# Fitting a minibinder to a LuxR-related regulator

One tyrosine stands out at this site: an aromatic ring on a target helix, near a lysine, an arginine and a run of hydrophobic side chains. The target is a LuxR C-terminal-related transcriptional regulator from Klebsiella quasipneumoniae, possibly just one domain of it, and we begin with an 80-residue minibinder.

Target sequence: PPADKLYIAIPDSYNLTRKETFLISLLMGGMPLCHVASTMQLTIKRVYYYRSRVLSKLAVKNNVELVTKVQGMVLRHYRQETGHEIVSLR

Starting binder: SKILERLEAMEKTLKQMPPLSPRLAQILKMDLVEAEAMKEYVRENGESEDDDDSFTEEYLNFFIDDFNALLDLYEEEKSQ

Predicted complex (target, then binder):
Amino acid sequence: PPADKLYIAIPDSYNLTRKETFLISLLMGGMPLCHVASTMQLTIKRVYYYRSRVLSKLAVKNNVELVTKVQGMVLRHYRQETGHEIVSLR
Amino acid sequence: SKILERLEAMEKTLKQMPPLSPRLAQILKMDLVEAEAMKEYVRENGESEDDDDSFTEEYLNFFIDDFNALLDLYEEEKSQ
């Protein structure tokens, strides 16, 4: 999922920065850690530690929980966009 | 090395797992790329546990938890 969609879909109460949301988008896109590292101009060790901190903020412990939780947030946002109750049309 | 042998065993298991759903397939891909990245890290930095600040042990433990969670998801989906 694109980073801007995650930024909107993930509740602000999780206190994720834009960089942290971008990291989630890359990880869930299946980008290998070495490519994430070069994309974000970080070492692999720093990417993994940063990932661990982001997962902690989301109160998840692994990729299963991450994907499940974030996809649920995105799906809920998508339903609001396409349902009868969507009032913030562009 | 013991860490590399463990990682290779888990990677073999992941490579043999049928991708029963799009969600399982996505997480399986994520875990496989993480296993390869961790193997590369271990080769470059060694397996030493000579202090409590070892990042390698923390990284391995998180991967093992993730691997076990994926096995649980697979069994759940297989039973459906």

Every structure and binding outcome here comes from prediction, and none has been measured.

That tyrosine is the target's Tyr48, and the binder's third helix meets it with Phe55, Tyr59 and Phe62. The binder's second helix runs past the target's Leu27, Met28, Asn63, Val64 and Val67, which I'll call the central patch. Each step mutates the best design so far, the parent, and is compared with it.

## 1. R23T, F55M and D66L

Together, these mutations are predicted to diminish binding sharply. In the parent, Arg23 hydrogen-bonds to the target's Thr68, Phe55 rests on its Lys45 and Tyr48, and Asp66 accepts a hydrogen bond from its Asn63 backbone, which leucine cannot do. The variant has no reliable placement, so we cannot divide the blame. We keep the starting design.

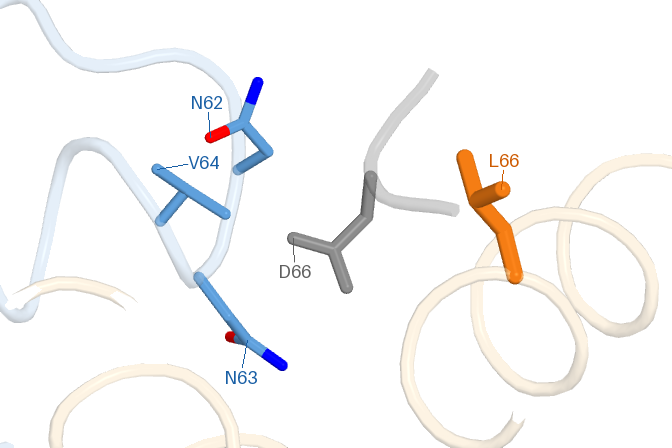
D66L, overlaid on the parent's pose near target Asn62, Asn63 and Val64, with the old side chain gray, the new one orange and target residues blue. Here and below, any dashes link polar atoms that lie close in one sampled model; the text follows the consensus of the predictions, so the two can differ.

## 2. F63L

This mutation alone is predicted to diminish binding greatly, and we drop it. Binder Phe63, in helix 3, has no steady contact with the target, yet with leucine the complex becomes uncertain. The contacts don't explain this; perhaps the ring supports the binder's own shape.

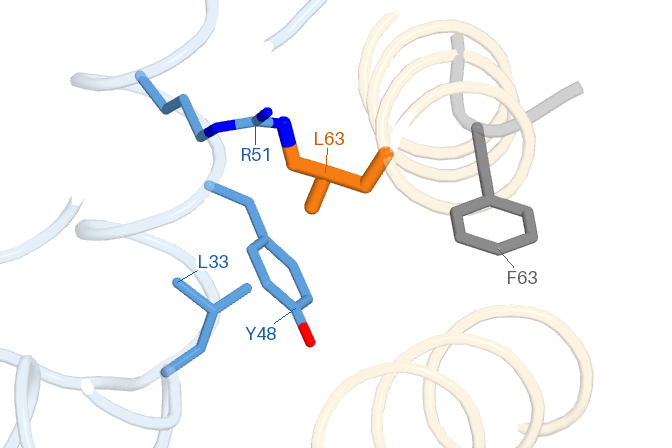
F63L with target Leu33, Tyr48 and Arg51.

## 3. R23K, E34K and F55W

Predicted binding falls steeply, so the parent stays. Its Glu34, in helix 2, forms a salt bridge with the target's Arg51, and lysine would bring like charges together. But the partner of target Thr68 also shortens, and the ring against target Tyr48 grows. With no dependable pose, repulsion is only one candidate.

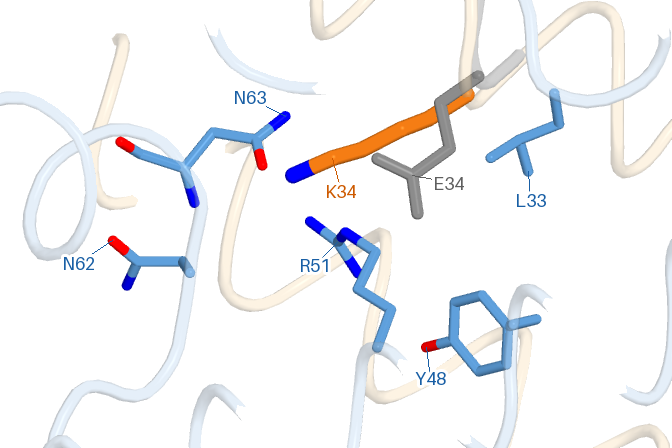
E34K laid onto the parent's pose, with target Leu33, Tyr48, Arg51 and Asn63.

## 4. M30R, F62N and L73H

We see a large predicted loss of binding and discard the set. The parent's Met30 lies against the target's Leu27, Met28, Asn63 and Val67, while Phe62 covers target Tyr48 and Leu73 meets target Val64. Each replacement is more polar and plausibly suits these surfaces less, but no convincing complex emerges to check.

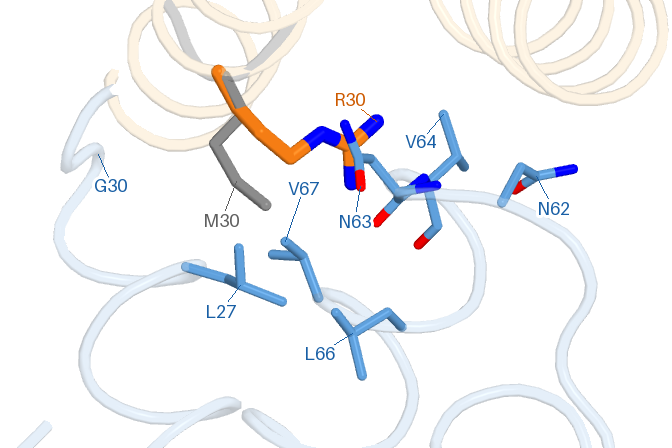
M30R superimposed on the parent's pose, among target Leu27, Asn63 and Val67.

## 5. R23T, E34V and Y59W

This combination is expected to diminish binding severely. The binder gives up the arginine that reaches target Thr68 and the charge that pairs with target Arg51, and it offers target Tyr48 a bulkier ring. The variant cannot be placed with confidence, the causes remain entangled, and we stay with the parent.

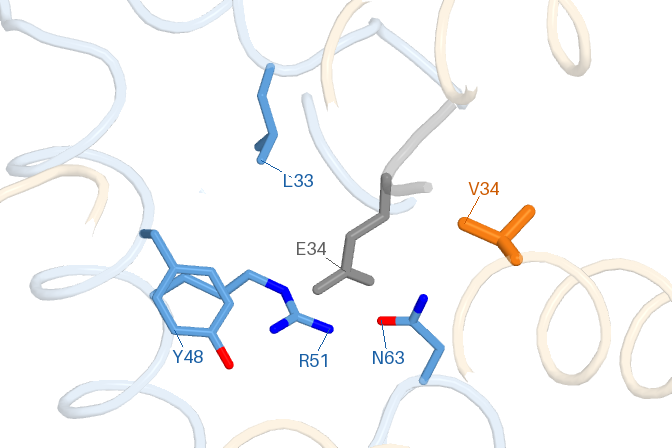
E34V on the parent's pose, near target Leu33, Tyr48, Arg51 and Asn63.

## 6. I27V

Trimming the binder's Ile27 to valine is predicted to boost binding, and this becomes the parent. Before and after, this helix 2 residue touches the target's Asn63, Val64 and Val67. The contacts alone don't explain the gain. Valine keeps isoleucine's branched, hydrophobic character with one carbon fewer, so it may simply sit more comfortably.

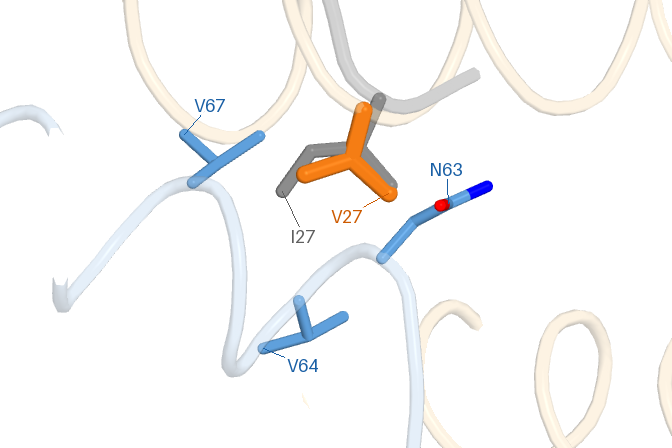
I27V against target Asn63, Val64 and Val67.

## 7. Q26D, V27L and E58P

Modelled binding drops heavily, and the pose shifts. Binder Gln26 had hydrogen-bonded to the target's Met28 backbone and touched Val67; aspartate makes no lasting contact. The new Leu27 keeps target Val64 and Val67 but loses Asn63. Proline, which can distort helices, replaces a glutamate that only grazed target Tyr48.

The binder's Met30 also comes away from target Leu27 and Met28. Any of these mutations could be responsible, and none is kept.

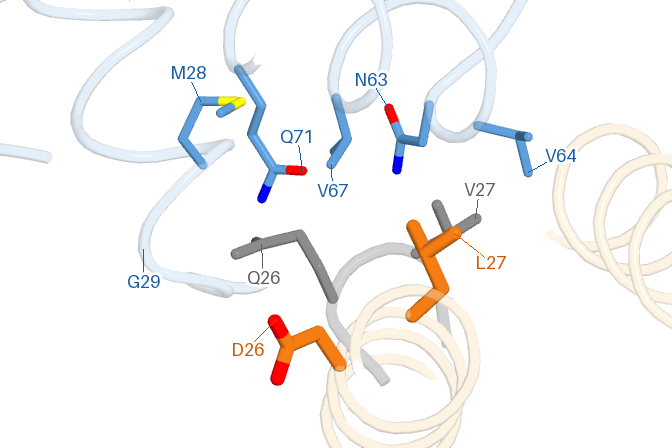
V27L and Q26D near target Met28, Asn63, Val64 and Val67.

## 8. Y59D

By itself, this mutation is predicted to diminish binding drastically. The parent's Tyr59 lies against the target's Tyr48. Aspartate swaps that broad ring for a small charged group, and no trustworthy pose remains. I infer that this spot needs the ring's packing surface, and Tyr59 stays.

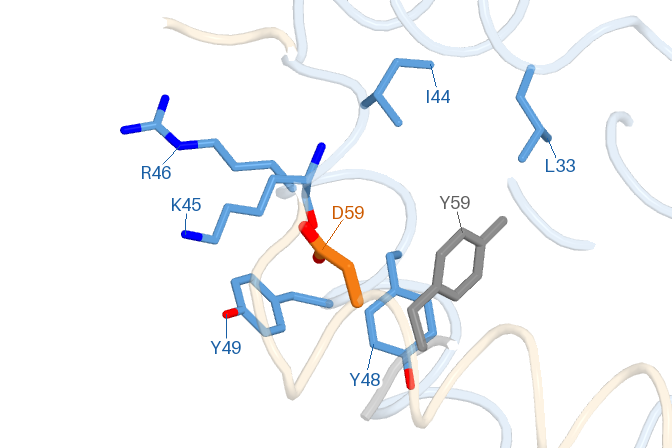
Y59D overlaid on the parent's pose, with target Lys45, Tyr48 and Tyr49.

## 9. M30F, E58A and F62Y

The prediction is for much weaker binding. Binder Phe30 keeps methionine's partners, and Ala58 gives up only a glancing touch on target Tyr48. Binder Tyr62 leaves that ring for the target's Arg51, Leu55 and Asn62, and hydrogen-bonds to its Asn63. Meanwhile, the binder's Val27 loses target Asn63.

Notice that new hydrogen bonds need not mean a better design. The contacts point to no single cause, and the parent stands.

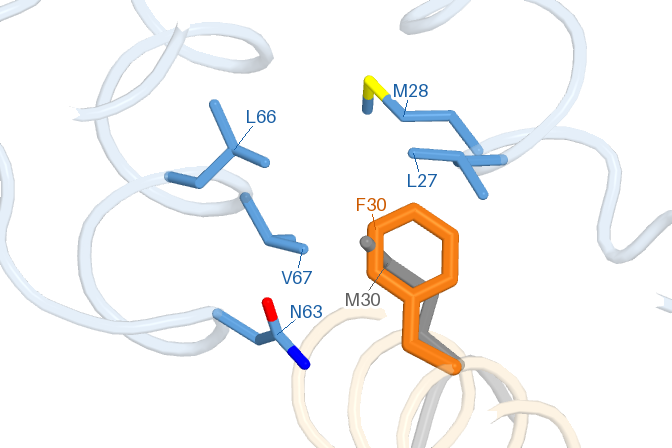
M30F among target Leu27, Met28, Asn63 and Val67.

## 10. Q26T, D65K and E77I

These are predicted to boost binding, and all three enter the new parent. Binder Thr26 keeps the contact with target Val67 but gives up glutamine's hydrogen bond to the Met28 backbone. In helix 3, Lys65 just brushes target Asn62, while Ile77, like both acids replaced, has no steady target contact.

Threonine's methyl group may suit the neighboring valine, or removing negative charge may help. We cannot credit any one mutation.

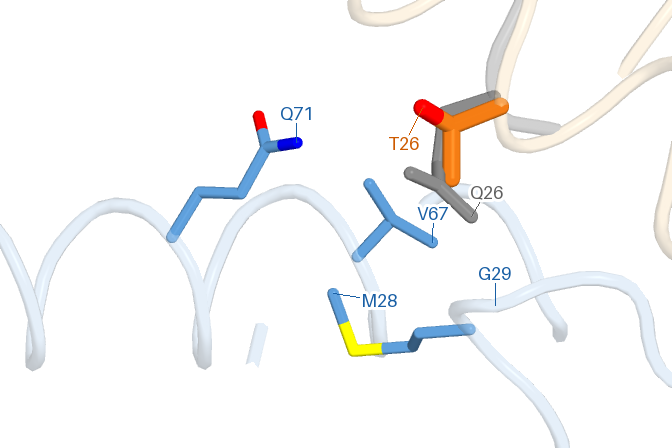
Q26T beside target Met28, Gly29, Val67 and Gln71.

## 11. R23L, D31T and D53R

Predicted binding is essentially unchanged, so we keep the parent. Binder Leu23 trades arginine's hydrogen bond to target Thr68 for packing on Val67, and Thr31 preserves aspartate's hydrogen bond to target Asn63. Position 53, in a binder loop, stays clear of the target, though neighboring Asp52 gains a salt bridge to target Lys45. Arg23, altered in several earlier losses, appears replaceable in this company.

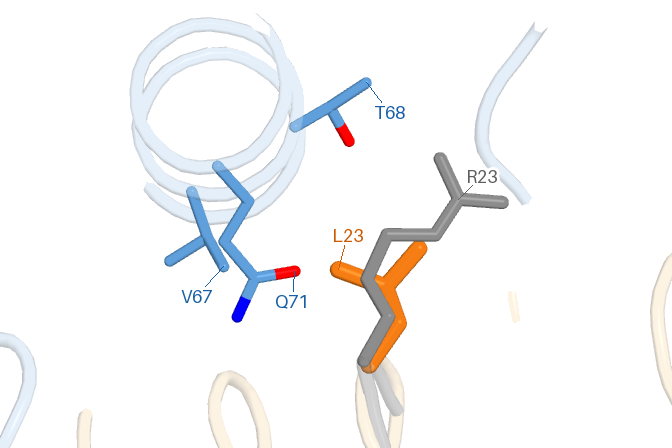
R23L near target Val67, Thr68 and Gln71.

## 12. M30Y

Tyrosine here is predicted to diminish binding substantially, and we retain methionine. The new side chain hydrogen-bonds to the target's Met28 backbone and touches Met28, Gly30 and Val67, but loses Leu27 and Asn63. The binder's Arg23 and Val33 shed packing too.

This time position 30 changes alone. Methionine's slim, flexible chain probably follows the central patch in a way that a rigid ring cannot.

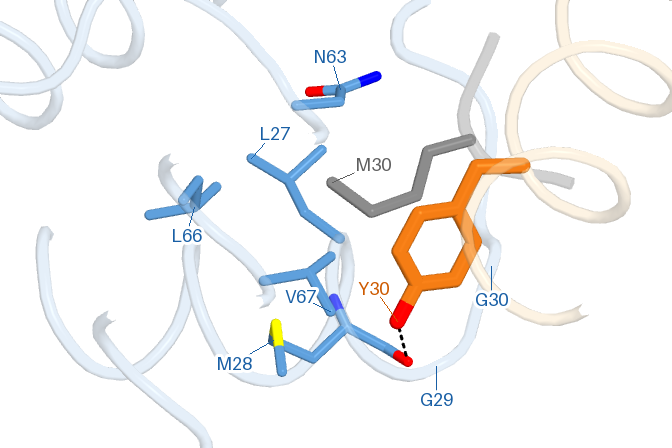
M30Y with target Leu27, Met28, Gly30, Asn63 and Val67.

## 13. A37G

Computed binding holds about level. The parent's Ala37, in helix 2, rests on the target's Leu33, whereas glycine only skims Pro32 and Cys34. The binder's Glu34 loses its salt bridge to target Arg51 but gains contact with Pro32 and a hydrogen bond to the Leu33 backbone. The exchange seems to balance, and we keep alanine.

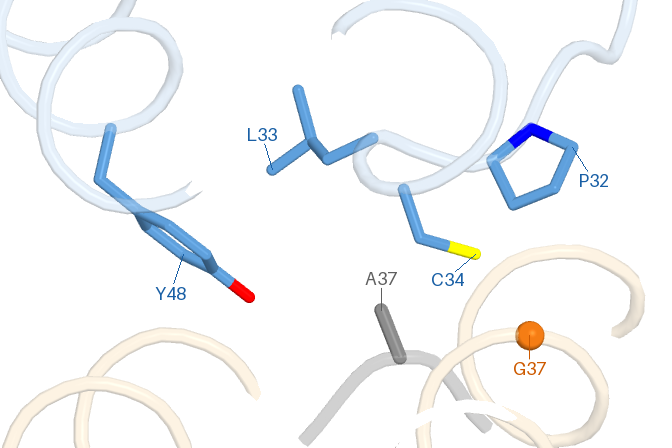
A37G near target Pro32, Leu33 and Cys34.

## 14. V33N

This mutation leaves predicted binding much as it was. Binder Val33 lies against the target's Met31, Pro32 and Leu33. Asparagine keeps Pro32 and hydrogen-bonds to the backbone of target Gly30 and Met31, suggesting that this loop accepts polar partners too.

Elsewhere, contacts reshuffle: binder Tyr59 loses its hydrogen bond to target Tyr48, and binder Asp66 its salt bridge to target Arg51. Valine stays.

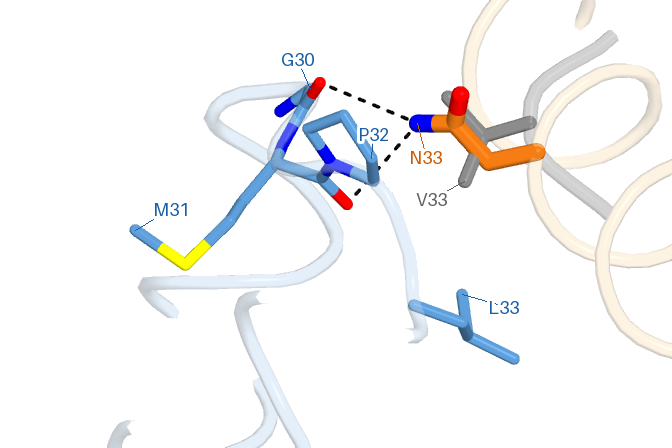
V33N alongside target Gly30, Met31, Pro32 and Leu33.

## 15. M30Q, Y59F and L73V

The set is predicted to diminish binding markedly and is left behind. On the binder, Gln30 brings an amide to the central patch, Phe59 lacks the hydroxyl that bonded to target Tyr48, and Val73 has less reach toward target Val64. No reliable pose results. Step 14 lost that hydrogen bond at little net cost, so I suspect position 30 more, without proof.

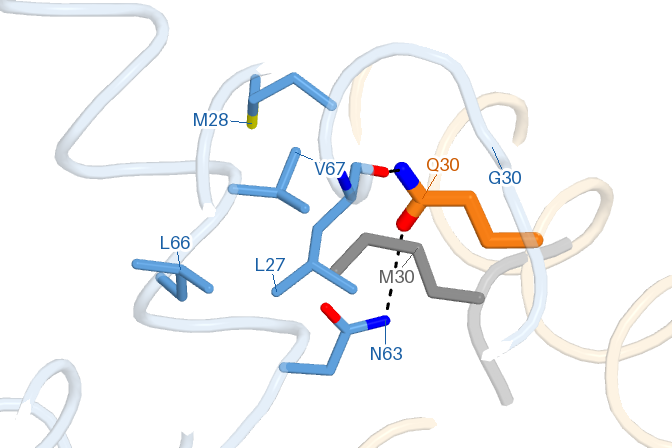
M30Q placed on the binder near target Leu27, Met28, Asn63 and Val67.

## 16. E34M, M38L and S54G

There is no clear change in predicted binding, and the parent remains. Binder Glu34 had paired with target Arg51 and hydrogen-bonded to Asn63. Methionine instead packs against target Leu33 and Arg51, with a backbone hydrogen bond to Tyr48. Binder position 38 still just grazes that tyrosine, and position 54 stays out of contact.

The binder's Asp53 gains a salt bridge to target Lys45, and its Tyr59 switches its hydrogen bond to target Ser52. Again, the Glu34 salt bridge looks exchangeable.

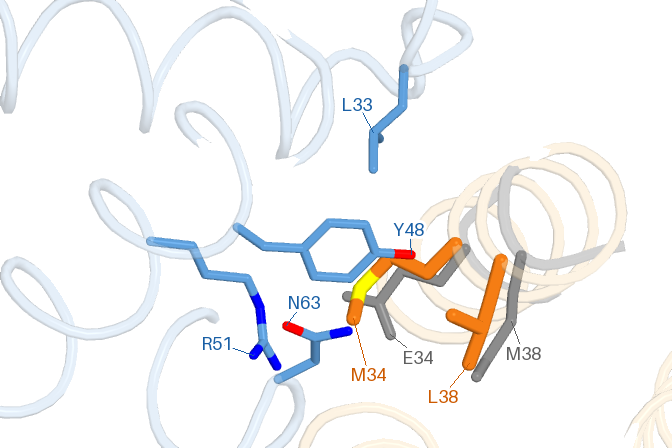
E34M and M38L with target Leu33, Tyr48, Arg51 and Asn63.

## 17. F55M, A69R and L73T

Binding is expected to weaken greatly, so none of these carries forward. Binder Phe55 loses the ring that covered target Lys45 and Tyr48. A long arginine replaces Ala69 against target Asn62 and Val64, and a small polar threonine replaces Leu73 beside that same valine. Crowding and lost packing are both plausible, but the pose is too uncertain to say.

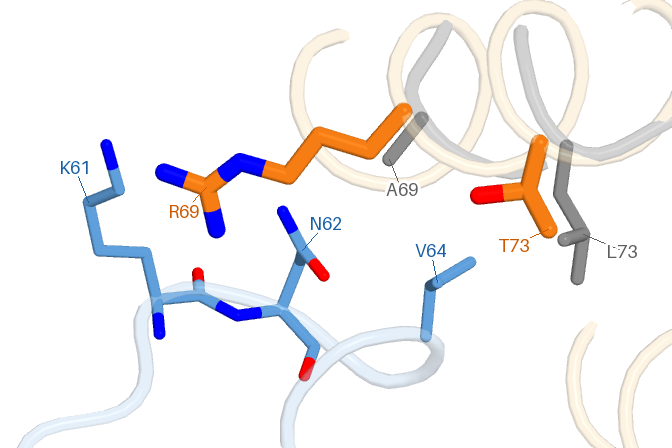
A69R and L73T laid onto the parent's pose, near target Lys61, Asn62 and Val64.

## 18. M30A, D53S and K65F

These mutations are predicted to diminish binding by a wide margin, leaving no credible pose, and the parent holds. Binder Asp53 had no steady contact and Lys65 only brushed target Asn62, whereas Met30 spanned the central patch. An unfilled space above alanine is the likeliest explanation, though that mutation is not tested alone.

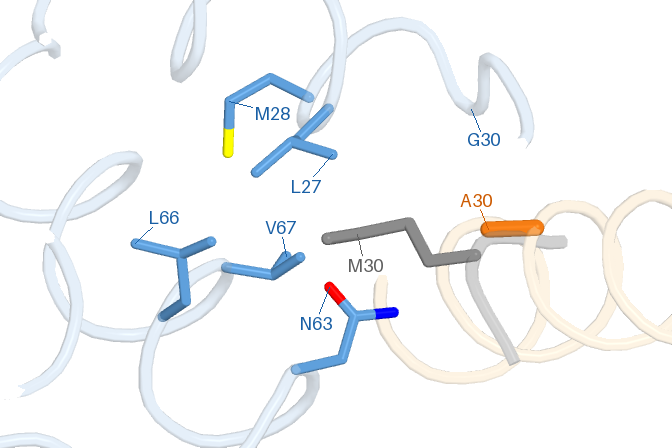
M30A with target Leu27, Met28, Asn63 and Val67.

## What this target wants

The best design comes from step 10 and carries Q26T, I27V, D65K and E77I. Its modelled interface is confident, and it is predicted to bind far better than the start.

Final binder: SKILERLEAMEKTLKQMPPLSPRLATVLKMDLVEAEAMKEYVRENGESEDDDDSFTEEYLNFFIKDFNALLDLYEEIKSQ

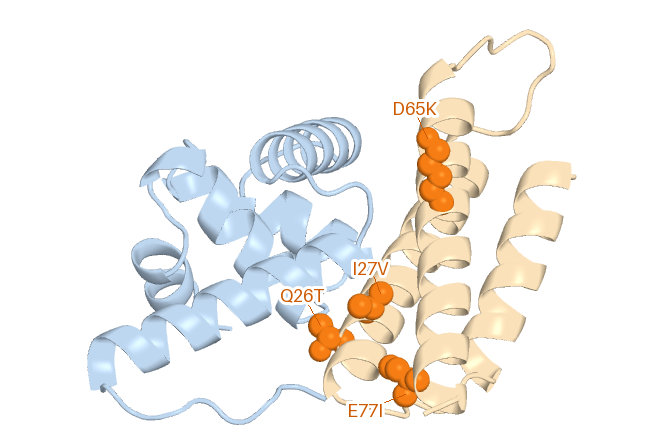
The final complex, with the target pale blue, the binder pale orange and the side chains changed from the start as orange spheres.

At the central patch, the predictions favor a flexible methionine at binder position 30 and a compact valine at 27, with Thr26 alongside. Every variant replacing Met30 fares much worse, although only tyrosine is tested alone.

Around the target's Tyr48, they favor keeping the binder's aromatic residues, most clearly Tyr59, along with Phe63 despite its lack of steady contact. Binder Phe55, Phe62, Asp66, Ala69 and Leu73 change only in losing combinations, so the case for each is weaker. In the final model, Asp66 bonds to target Arg51 and Asn63, while Ala69 and Leu73 give target Val64 nonpolar cover.

Binder positions 23, 31, 33, 34 and 37 each tolerate an alternative, apparently when the contact survives or another replaces it. The predictions argue against a small acid at 59, shrinking the ring at 63, and trading close packing at 30 for a hydrogen bond.